The surface this binder covers is a patch of helices and adjoining loops on a helix-turn-helix transcriptional regulator from Eubacteriales. It mixes nonpolar side chains with charged and polar ones. Our binder is an antibody Fv, and residues are numbered sequentially along each chain, without a standard antibody scheme. All structures and outcomes here are computed predictions, untested by experiment.

Target sequence: MNVTYKKLWKLLIDKQITAADIRRATELSSCTMSKLRHDEPVSITVLLKVAAVLDCDISDMCEFEKSSVDR

Starting binder: VH: QVQLVQSGAEVKKPGSSVKVSCKASGGPIYYYPFSWVRQAPGQGLEWMGGIIPHRGTTNYAQKFQGRVTITADESTSTAYMELSSLRSEDTAVYYCARSMIIFLRGSGGAGSTMSIWGQGTTVTVSS VL: QSALTQPASVSASPGQSITISCTGTSSDIGGYGAVSWYQQHPGKAPKLLIFDVSKRPSGVSHRFSGSKSGNTASLTISGLQAEDEADYYCSSSRDPTNAVFGTGTKVTVL

Structure prediction before any mutation:
């Protein structure tokens, strides 16, 4: 199982919100923003902060997808 | 979905304090901005102050600076407003509201809009 | 921290359109502040009607529209109905933990 934040980036485009807006409003580090951009896992706390800023549910920002490569 | 339920009506003497609670149900409050707004009988809405609980950031209208304290408790999903040194002109209905953030085009800043309101708490200050 | 200025009252007959003005300064409405409008029926809590100048929350009638020009924001109610009789407040915010309200407008449906 891998996480994807494709929903998040689509939501930002639809709302005309930039990544800089999110970083400024949430005070997330550039490292954390990079993880969101590259579909890397982040803490639930990060997702709660972004959801509050966007006034949405976590399910509106991410989903799990099956990995194409097993370890 | 999210509802804000405030504590019950209070009758207070001048010089005392009141603490109003605002409990969220159906969702968390810790990451959302909250505002407190009052309305004296027959008067308009007056913004008192706000908080972003997870940052510990508070801001108070100048009129209430020094008399108002706004806090939040994550474990109970409850915001509080305490107003001290009560006077008869503090007789009003006190509302809490959860806000959504509005990104300001042109300035790069952010504002807020009070999207979910509590039912209000009547505070009467009389001798 | 001066309140935003609104007319004290506006009235019209059912089916007509009205516009409520909300005048501030370059430091609030004219300075790109987030403008919102609230409807309040007697004995009830305020309800968000318009946010970010002109956007409607889900469930708010398309008869309500908002705009801004210079230091003045406007709320227009078209096709006025009896249930629109209420008090209306504008608000401006430039900080997530700060806001200012207008003086309020009573709308009467004749």
């Amino acid at each position: 199982m891998n996480v994807t934040y494709k929903k998040l980036w689509k939501l930002l485009i639809d709302k005309q919100i930039t990544a800089a807006d999110i970083r400024r409003a949430t005070e997330l580090s550039s490292c954390t923003m990079s993880k969101l951009r590259h579909d890397e896992p982040v803490s639930i706390t990060v997702l709660l902060k972004v959801a509050a800023v966007l006034d949405c549910d976590i399910s509106d920002m991410c989903e799990f997808e099956k990995s194409s490569v097993d370890r | 979905q999210v509802q804000l339920v405030q504590s019950g009506a209070e009758v207070k003497k001048p010089g005392s304090s009141v603490k109003v609670s605002c409990k969220a149900s159906g969702g968390p409050i810790y990451y959302y901005p909250f505002s407190w707004v009052r309305q004296a009988p027959g008067q308009g809405l007056e913004w008192m102050g706000g908080i972003i609980p997870h940052r510990g950031t508070t801001n108070y209208a100048q009129k209430f600076q020094g008399r108002v304290t706004i806090t939040a408790d994550e474990s109970t999903s409850t915001a509080y407003m305490e107003l001290s040194s009560l006077r008869s002109e503090d007789t009003a209905v006190y509302y809490c509201a959860r806000s959504m953030i509005i990104f300001l085009r042109g300035s790069g800043g952010a504002g807020s809009t009070m999207s979910i309101w509590g039912q209000g708490t009547t505070v009467t200050v009389s001798s | 921290q001066s309140a935003l200025t609104q007319p004290a009252s506006v009235s019209a007959s059912p089916g007509q359109s009205i516009t409520i003005s909300c005048t501030g300064t370059s430091s609030d409405i004219g300075g790109y502040g987030a403008v919102s409008w609230y409807q309040q029926h007697p004995g009830k809590a305020p309800k968000l009607l318009i946010f970010d100048v002109s956007k409607r929350p889900s469930g708010v009638s398309h008869r309500f529209s908002g705009s801004k020009s210079g230091n003045t924001a406007s709320l227009t109610i078209s096709g006025l109905q009896a249930e629109d009789e209420a008090d209306y407040y504008c608000s401006s915010s430039r900080d997530p933990t700060n806001a200012v309200f207008g003086t309020g407008t009573k709308v009467t449906v004749l």

We compare each candidate with the parent sequence, meaning the best design so far. The starting binder has no reliable placement on the target, so we cannot say what its residues touch.

We begin with heavy-chain Arg98His and Phe103Trp, both in CDR-H3. If we introduce them, what we see is looser predicted binding. One substitution gives up a dependable positive charge and the other enlarges an aromatic ring, but the placement remains too uncertain to explain the result. We keep the starting sequence.

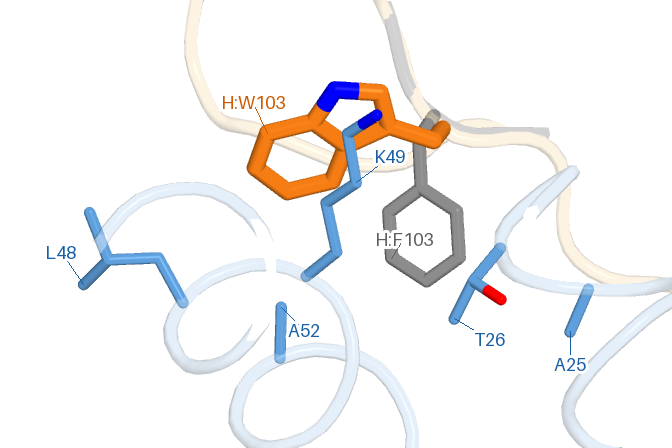
Heavy-chain Phe103Trp near target Ala25, Thr26, Leu48, Lys49 and Ala52, with the old binder overlaid on the new pose; in the close-ups, old side chains are gray, new ones orange and target residues blue. Only one of the repeated predictions is pictured each time, with dashes for its possible hydrogen bonds; the description keeps to bonds found in a majority of the models.

In CDR-H1, heavy-chain Tyr31Gly and Tyr32Trp replace two tyrosines whose partners are unknown. Introducing them decreases the predicted affinity. The binder still finds no convincing position, so we cannot tell whether the missing ring or the larger one matters.

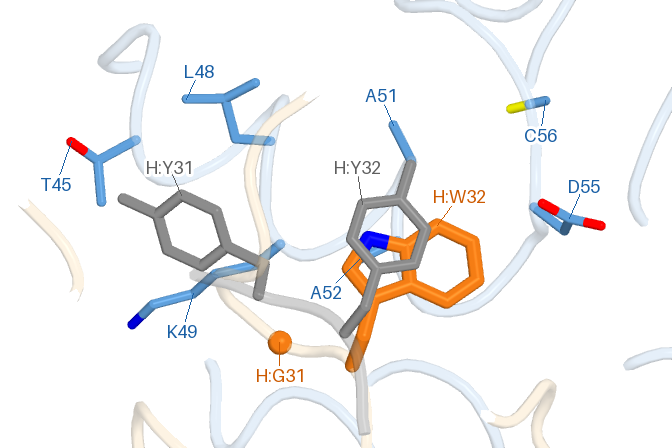
Heavy-chain Tyr31Gly and Tyr32Trp with target Thr45, Leu48, Lys49, Ala51, Ala52, Asp55 and Cys56.

Heavy-chain Tyr31Leu and Arg105Leu put leucines in CDR-H1 and CDR-H3, again without known contacts to go on. Here is the takeaway: predicted binding deteriorates, and the placement stays unresolved. Both candidates lacking Tyr31 fare worse, though each carries a second substitution.

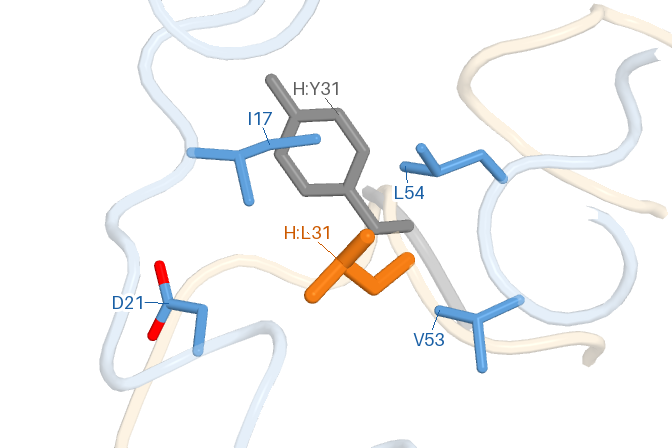
Heavy-chain Tyr31Leu near target Ile17, Asp21, Val53 and Leu54, with the old binder overlaid on the new pose.

Heavy-chain Thr57Lys replaces a short polar CDR-H2 residue, also without assigned partners, with a long positive one. Predicted binding after this substitution is stronger, and the candidate becomes the parent sequence. The model now places the binder well enough for us to read its interface. Lys57 itself makes no consistent target contact, however, so no direct interaction accounts for the gain.

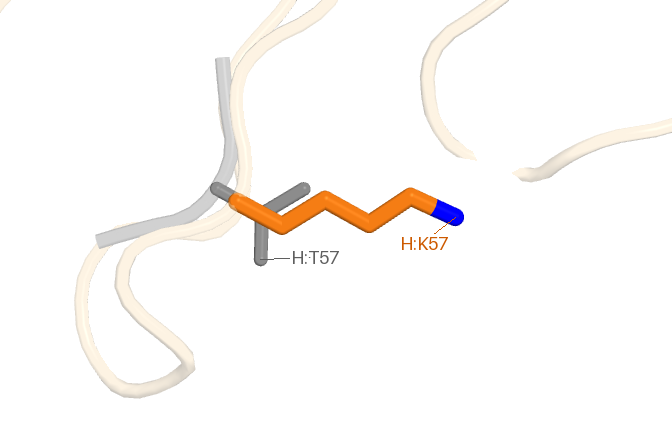
Heavy-chain Thr57Lys, with no target residue near enough to draw.

Now consider heavy-chain Arg55Asn and Arg105Phe. Arg55, in CDR-H2, lies against target Glu27 and forms a salt bridge with it, while Arg105 pairs with target Asp21. The predicted verdict is greatly reduced binding, and the placement becomes uncertain again. Removing two positive partners of acidic residues at once is a plausible cause.

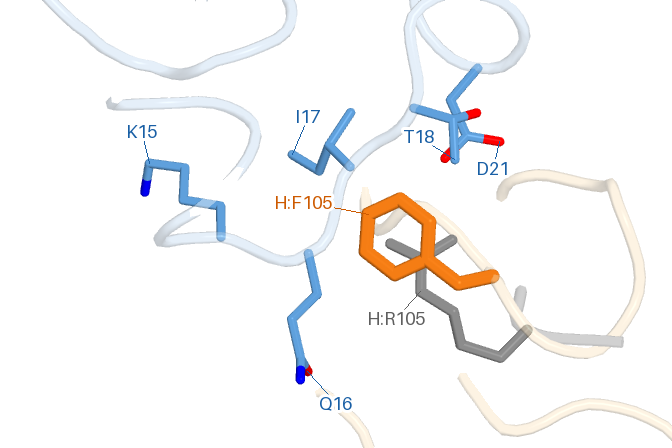
Heavy-chain Arg105Phe, overlaid on the parent pose, with target Lys15, Gln16, Ile17, Thr18 and Asp21.

Heavy-chain Arg55Leu changes that same partner of target Glu27, while Met100Lys changes a CDR-H3 residue that only grazes target Asp55. If we introduce both, the model shows tighter binding, and we carry them forward. Leu55 still rests against Glu27, heavy-chain Lys57 takes over the salt bridge, and Lys100 settles against Asp55. Heavy-chain Arg105 loses its bridge to target Asp21. The likely lesson is that one residue can supply packing while a neighbor supplies charge, although we cannot divide the credit between the substitutions.

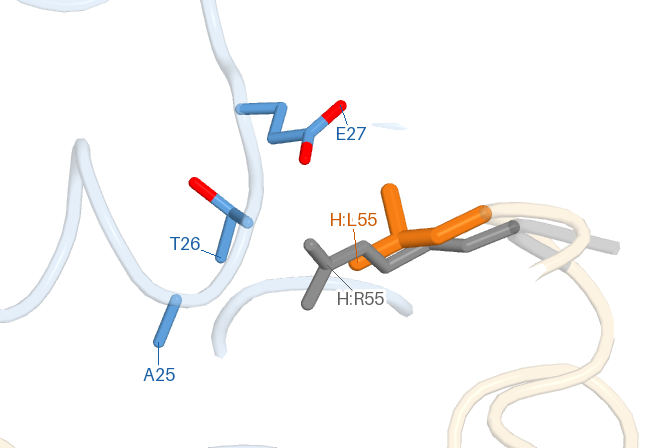
Heavy-chain Arg55Leu with target Ala25, Thr26 and Glu27.

Heavy-chain Arg98Ser and Arg105Ala shorten two CDR-H3 arginines. Arg98 forms a salt bridge with target Asp55, and Arg105 now hydrogen-bonds to target Gln16 and the backbone of Lys15. Introducing the pair sharply decreases predicted affinity and leaves no trustworthy pose. Neither small side chain offers arginine's charge or reach, which probably costs the binder its hold at these sites.

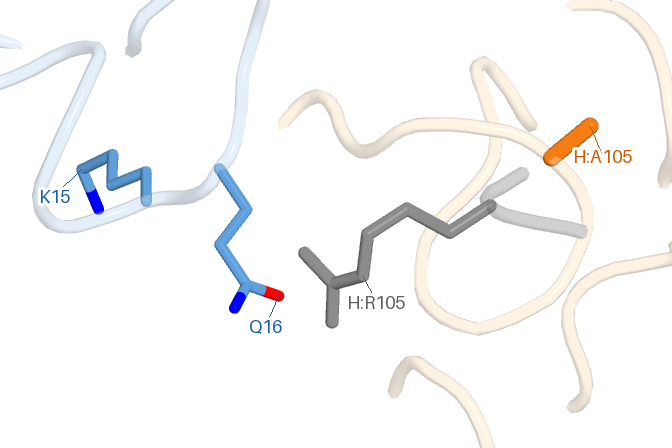
Heavy-chain Arg105Ala, overlaid on the parent pose, with target Lys15 and Gln16.

Heavy-chain Ile52Leu in CDR-H2 and light-chain Asp95Thr in CDR-L3 alter residues with no lasting target contact. The takeaway is that predicted binding deteriorates severely, and the model can no longer place the binder reliably. Contacts do not explain this; one or both residues may help shape the binding loops.

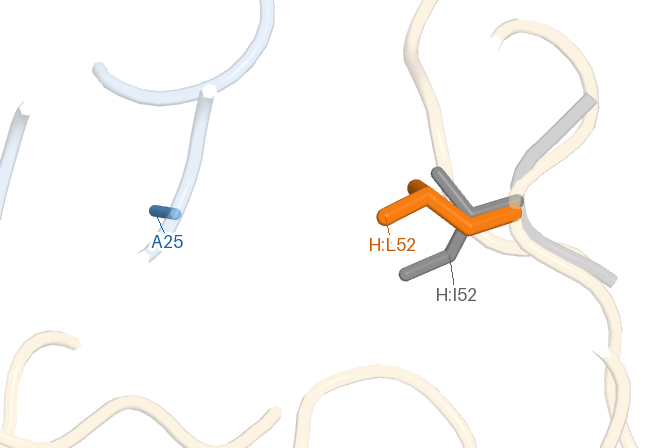
Heavy-chain Ile52Leu with target Ala25.

Heavy-chain Ser112Ala in CDR-H3 and light-chain Tyr32Asp in CDR-L1 also change residues that do not steadily touch the target. Predicted binding afterward is about the same, so the parent sequence stays. Neither replacement engages the target, which may be why even a new negative charge is tolerated.

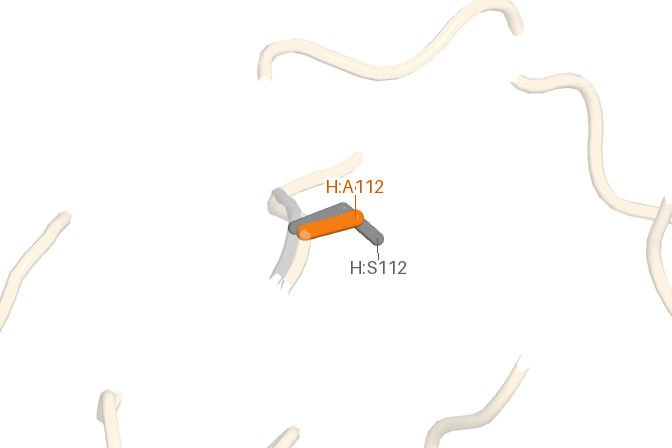
Heavy-chain Ser112Ala, with no target residue near enough to draw.

Heavy-chain Leu55Met and Phe103Leu exchange one nonpolar side chain for another. Leu55 lies against target Glu27, and Phe103 nestles among target Ile17, Asp21, Ala25 and Val53. The model's verdict is much reduced binding, with no dependable placement. Leucine may be too small to cover the patch that the phenyl ring spans, though the flexible methionine could also contribute.

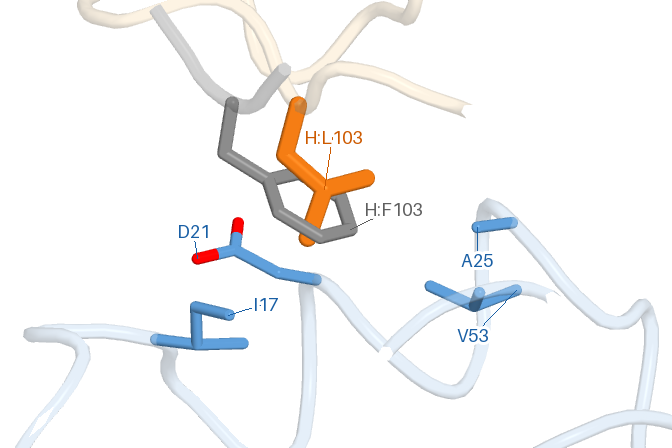
Heavy-chain Phe103Leu with target Ile17, Asp21, Ala25 and Val53.

Take heavy-chain Tyr32Asn together with Leu55Ile. Tyr32 sits against target Ala52 and hydrogen-bonds to target Asp55, while Leu55 contacts target Glu27. If we introduce these, we see far looser predicted binding and an unsettled pose. Asparagine can form hydrogen bonds but lacks tyrosine's length and flat surface, and isoleucine branches closer to the backbone than leucine. Either difference could spoil the fit.

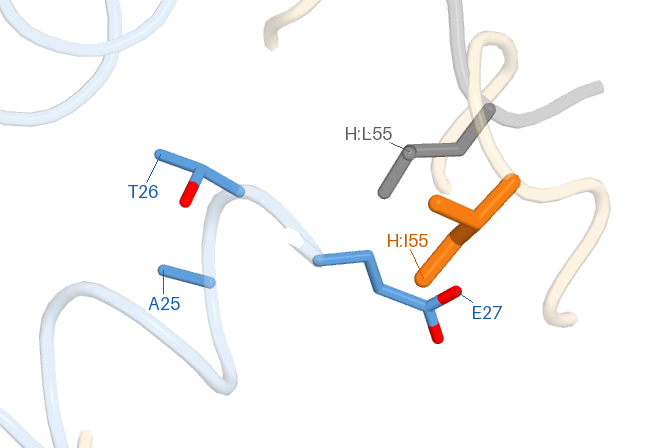
Heavy-chain Leu55Ile with target Ala25, Thr26 and Glu27.

Heavy-chain Arg98Tyr changes only the residue that forms a salt bridge with target Asp55. Introducing it greatly decreases predicted affinity, and the binder loses its defined position. Here we can assign the effect to one substitution. Tyrosine is large and polar but uncharged, so the charge pair probably matters. The histidine and serine candidates fit that reading.

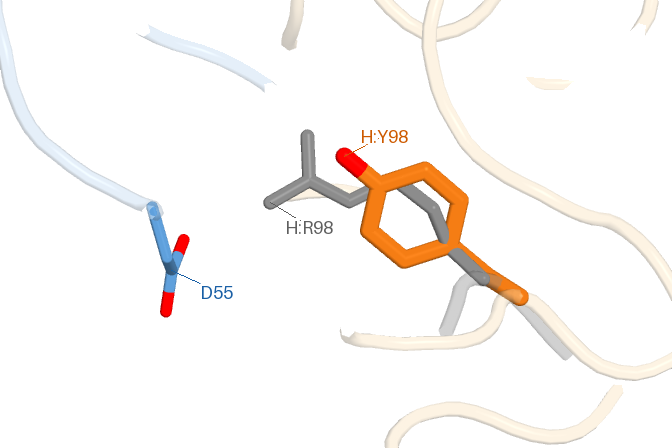
Heavy-chain Arg98Tyr with target Asp55.

Heavy-chain Ile29Leu in CDR-H1 and Ala110Ile in CDR-H3 replace residues with no regular target partner. The takeaway for this pair is that predicted binding improves, giving us a new parent sequence. Leu29 remains out of contact, but Ile110 reaches target Arg24 and Ala25. Added nonpolar contact with alanine and arginine's hydrocarbon stem is a likely reason, although Leu29 could help indirectly.

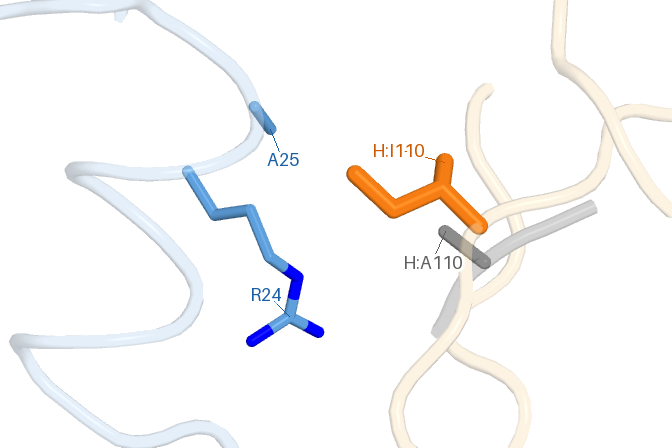
Heavy-chain Ala110Ile with target Arg24 and Ala25.

Heavy-chain Tyr30Phe removes a hydroxyl from CDR-H1, and Pro53Ala relaxes a backbone constraint in CDR-H2. Neither original residue has a persistent target contact. Predicted binding after these substitutions is stronger, and both join the parent sequence. The new residues do not engage the target either, but heavy-chain Tyr32 now packs against target Asp55 as well as hydrogen-bonding to it. A small adjustment of the loops may be responsible.

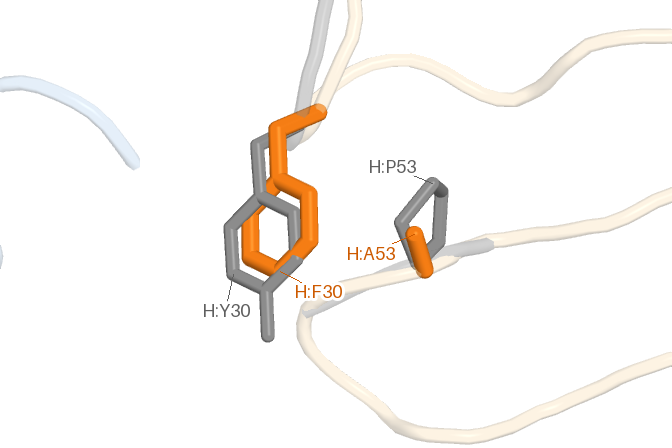
Heavy-chain Tyr30Phe and Pro53Ala, with no target residue near enough to draw.

Heavy-chain Phe34Val in CDR-H1 comes with light-chain Asp95Thr, and neither position consistently touches the target. The computed verdict is reduced binding. The replacements gain no contacts, and heavy-chain Tyr32 loses its packing against target Asp55, suggesting an indirect effect on how that loop sits.

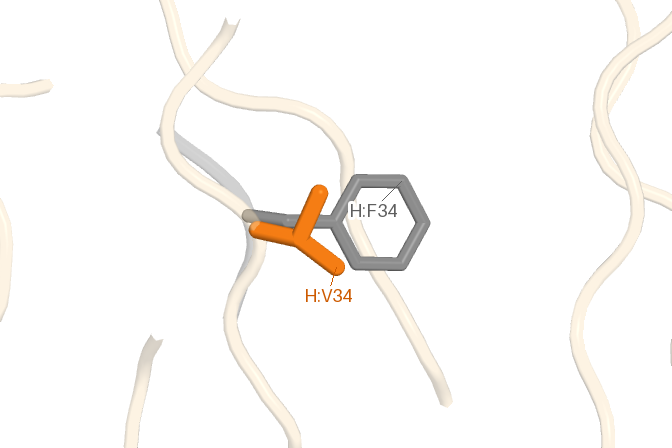
Heavy-chain Phe34Val, with no target residue near enough to draw.

Heavy-chain Phe34Val appears again with heavy-chain Ile102Thr, at a CDR-H3 position likewise free of stable contacts. If we introduce this pair, we see roughly steady predicted binding, and we keep the parent sequence. Neither new residue engages the target, and heavy-chain Ile101 slips away from target Val53. Since Val34 is tolerated here, suspicion for the previous decline shifts toward light-chain Asp95Thr, though that substitution is never tested alone.

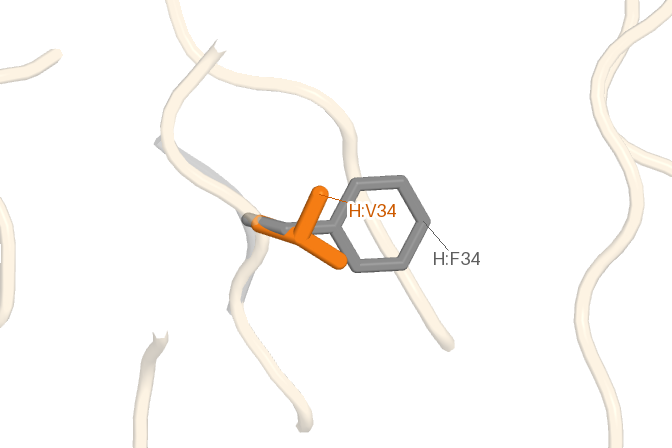
Heavy-chain Phe34Val in this candidate, with no target residue near enough to draw.

Heavy-chain Tyr32Leu and Leu55Asn revisit the tyrosine that contacts target Ala52 and Asp55 and the leucine beside target Glu27. Introducing them decreases predicted affinity by a wide margin. Leu32 rests on target Ala52 and Val53, and Asn55 hydrogen-bonds to Glu27. Heavy-chain Lys100 gains a salt bridge to target Asp55, and heavy-chain Phe103 adds contacts with target Ile22 and Leu54. Yet target Asp55 loses both the tyrosine hydrogen bond and its bridge to heavy-chain Arg98. New contacts apparently do not make up for disturbing that arrangement.

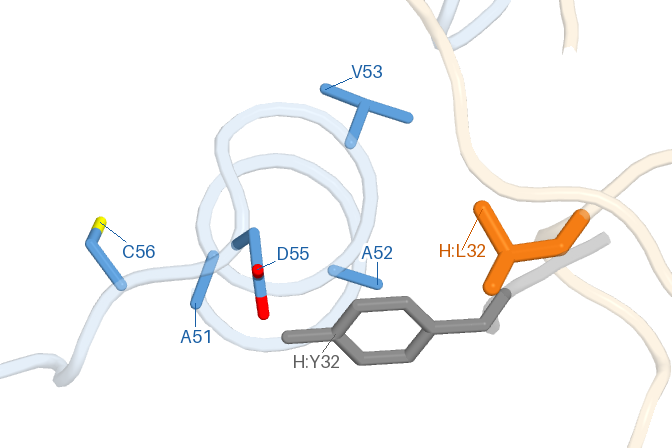
Heavy-chain Tyr32Leu with target Ala51, Ala52, Val53, Asp55 and Cys56.

The best design overall therefore carries Ile29Leu, Tyr30Phe, Pro53Ala, Arg55Leu, Thr57Lys, Met100Lys and Ala110Ile, all in the heavy chain. It has a confidently modelled interface and is predicted to bind far better than the starting binder.

Final sequence: VH: QVQLVQSGAEVKKPGSSVKVSCKASGGPLFYYPFSWVRQAPGQGLEWMGGIIAHLGKTNYAQKFQGRVTITADESTSTAYMELSSLRSEDTAVYYCARSKIIFLRGSGGIGSTMSIWGQGTTVTVSS VL: QSALTQPASVSASPGQSITISCTGTSSDIGGYGAVSWYQQHPGKAPKLLIFDVSKRPSGVSHRFSGSKSGNTASLTISGLQAEDEADYYCSSSRDPTNAVFGTGTKVTVL

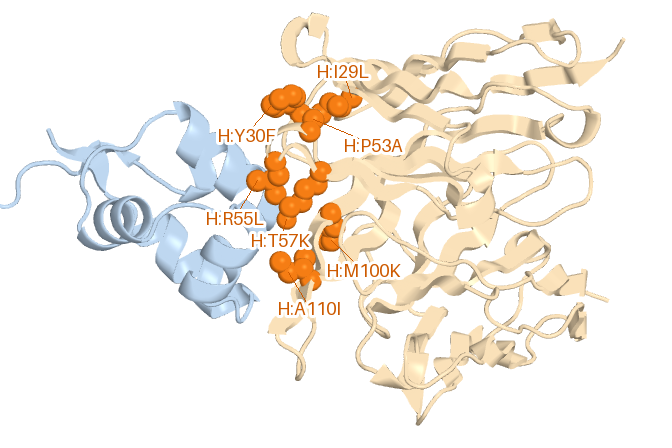
The final complex, with the target pale blue, the binder pale orange and side chains that differ from the start as orange spheres.

So what does this target want? The predictions favor an interface carried by the heavy chain, with positive partners for two acidic residues. Target Asp55 takes heavy-chain Arg98, the best-supported requirement, along with the ring and hydroxyl of heavy-chain Tyr32. Target Glu27 takes charge from heavy-chain Lys57 and packing from heavy-chain Leu55.

Between these sites, the models favor an aromatic ring at heavy-chain position 103, covering target Ile17, Asp21, Ala25 and Val53. Nonpolar side chains flank it, with heavy-chain Ile101 on target Val53 and heavy-chain Ile110 on target Arg24 and Ala25. Heavy-chain Tyr31 covers target Thr45, Leu48 and Lys49, and heavy-chain His54 also meets Lys49. Hydrogen bonds join heavy-chain Arg105 to the backbone of target Gln16, and the backbone of heavy-chain Gly108 to target Arg24.

Above all, the predictions argue against removing the charge at heavy-chain position 98. On the weaker evidence of paired substitutions, they also discourage shrinking heavy-chain Tyr31, Tyr32 or Phe103, replacing heavy-chain Leu55 or Arg105, and assuming that heavy-chain Ile52 or light-chain Asp95 is free to change just because it makes no steady contact.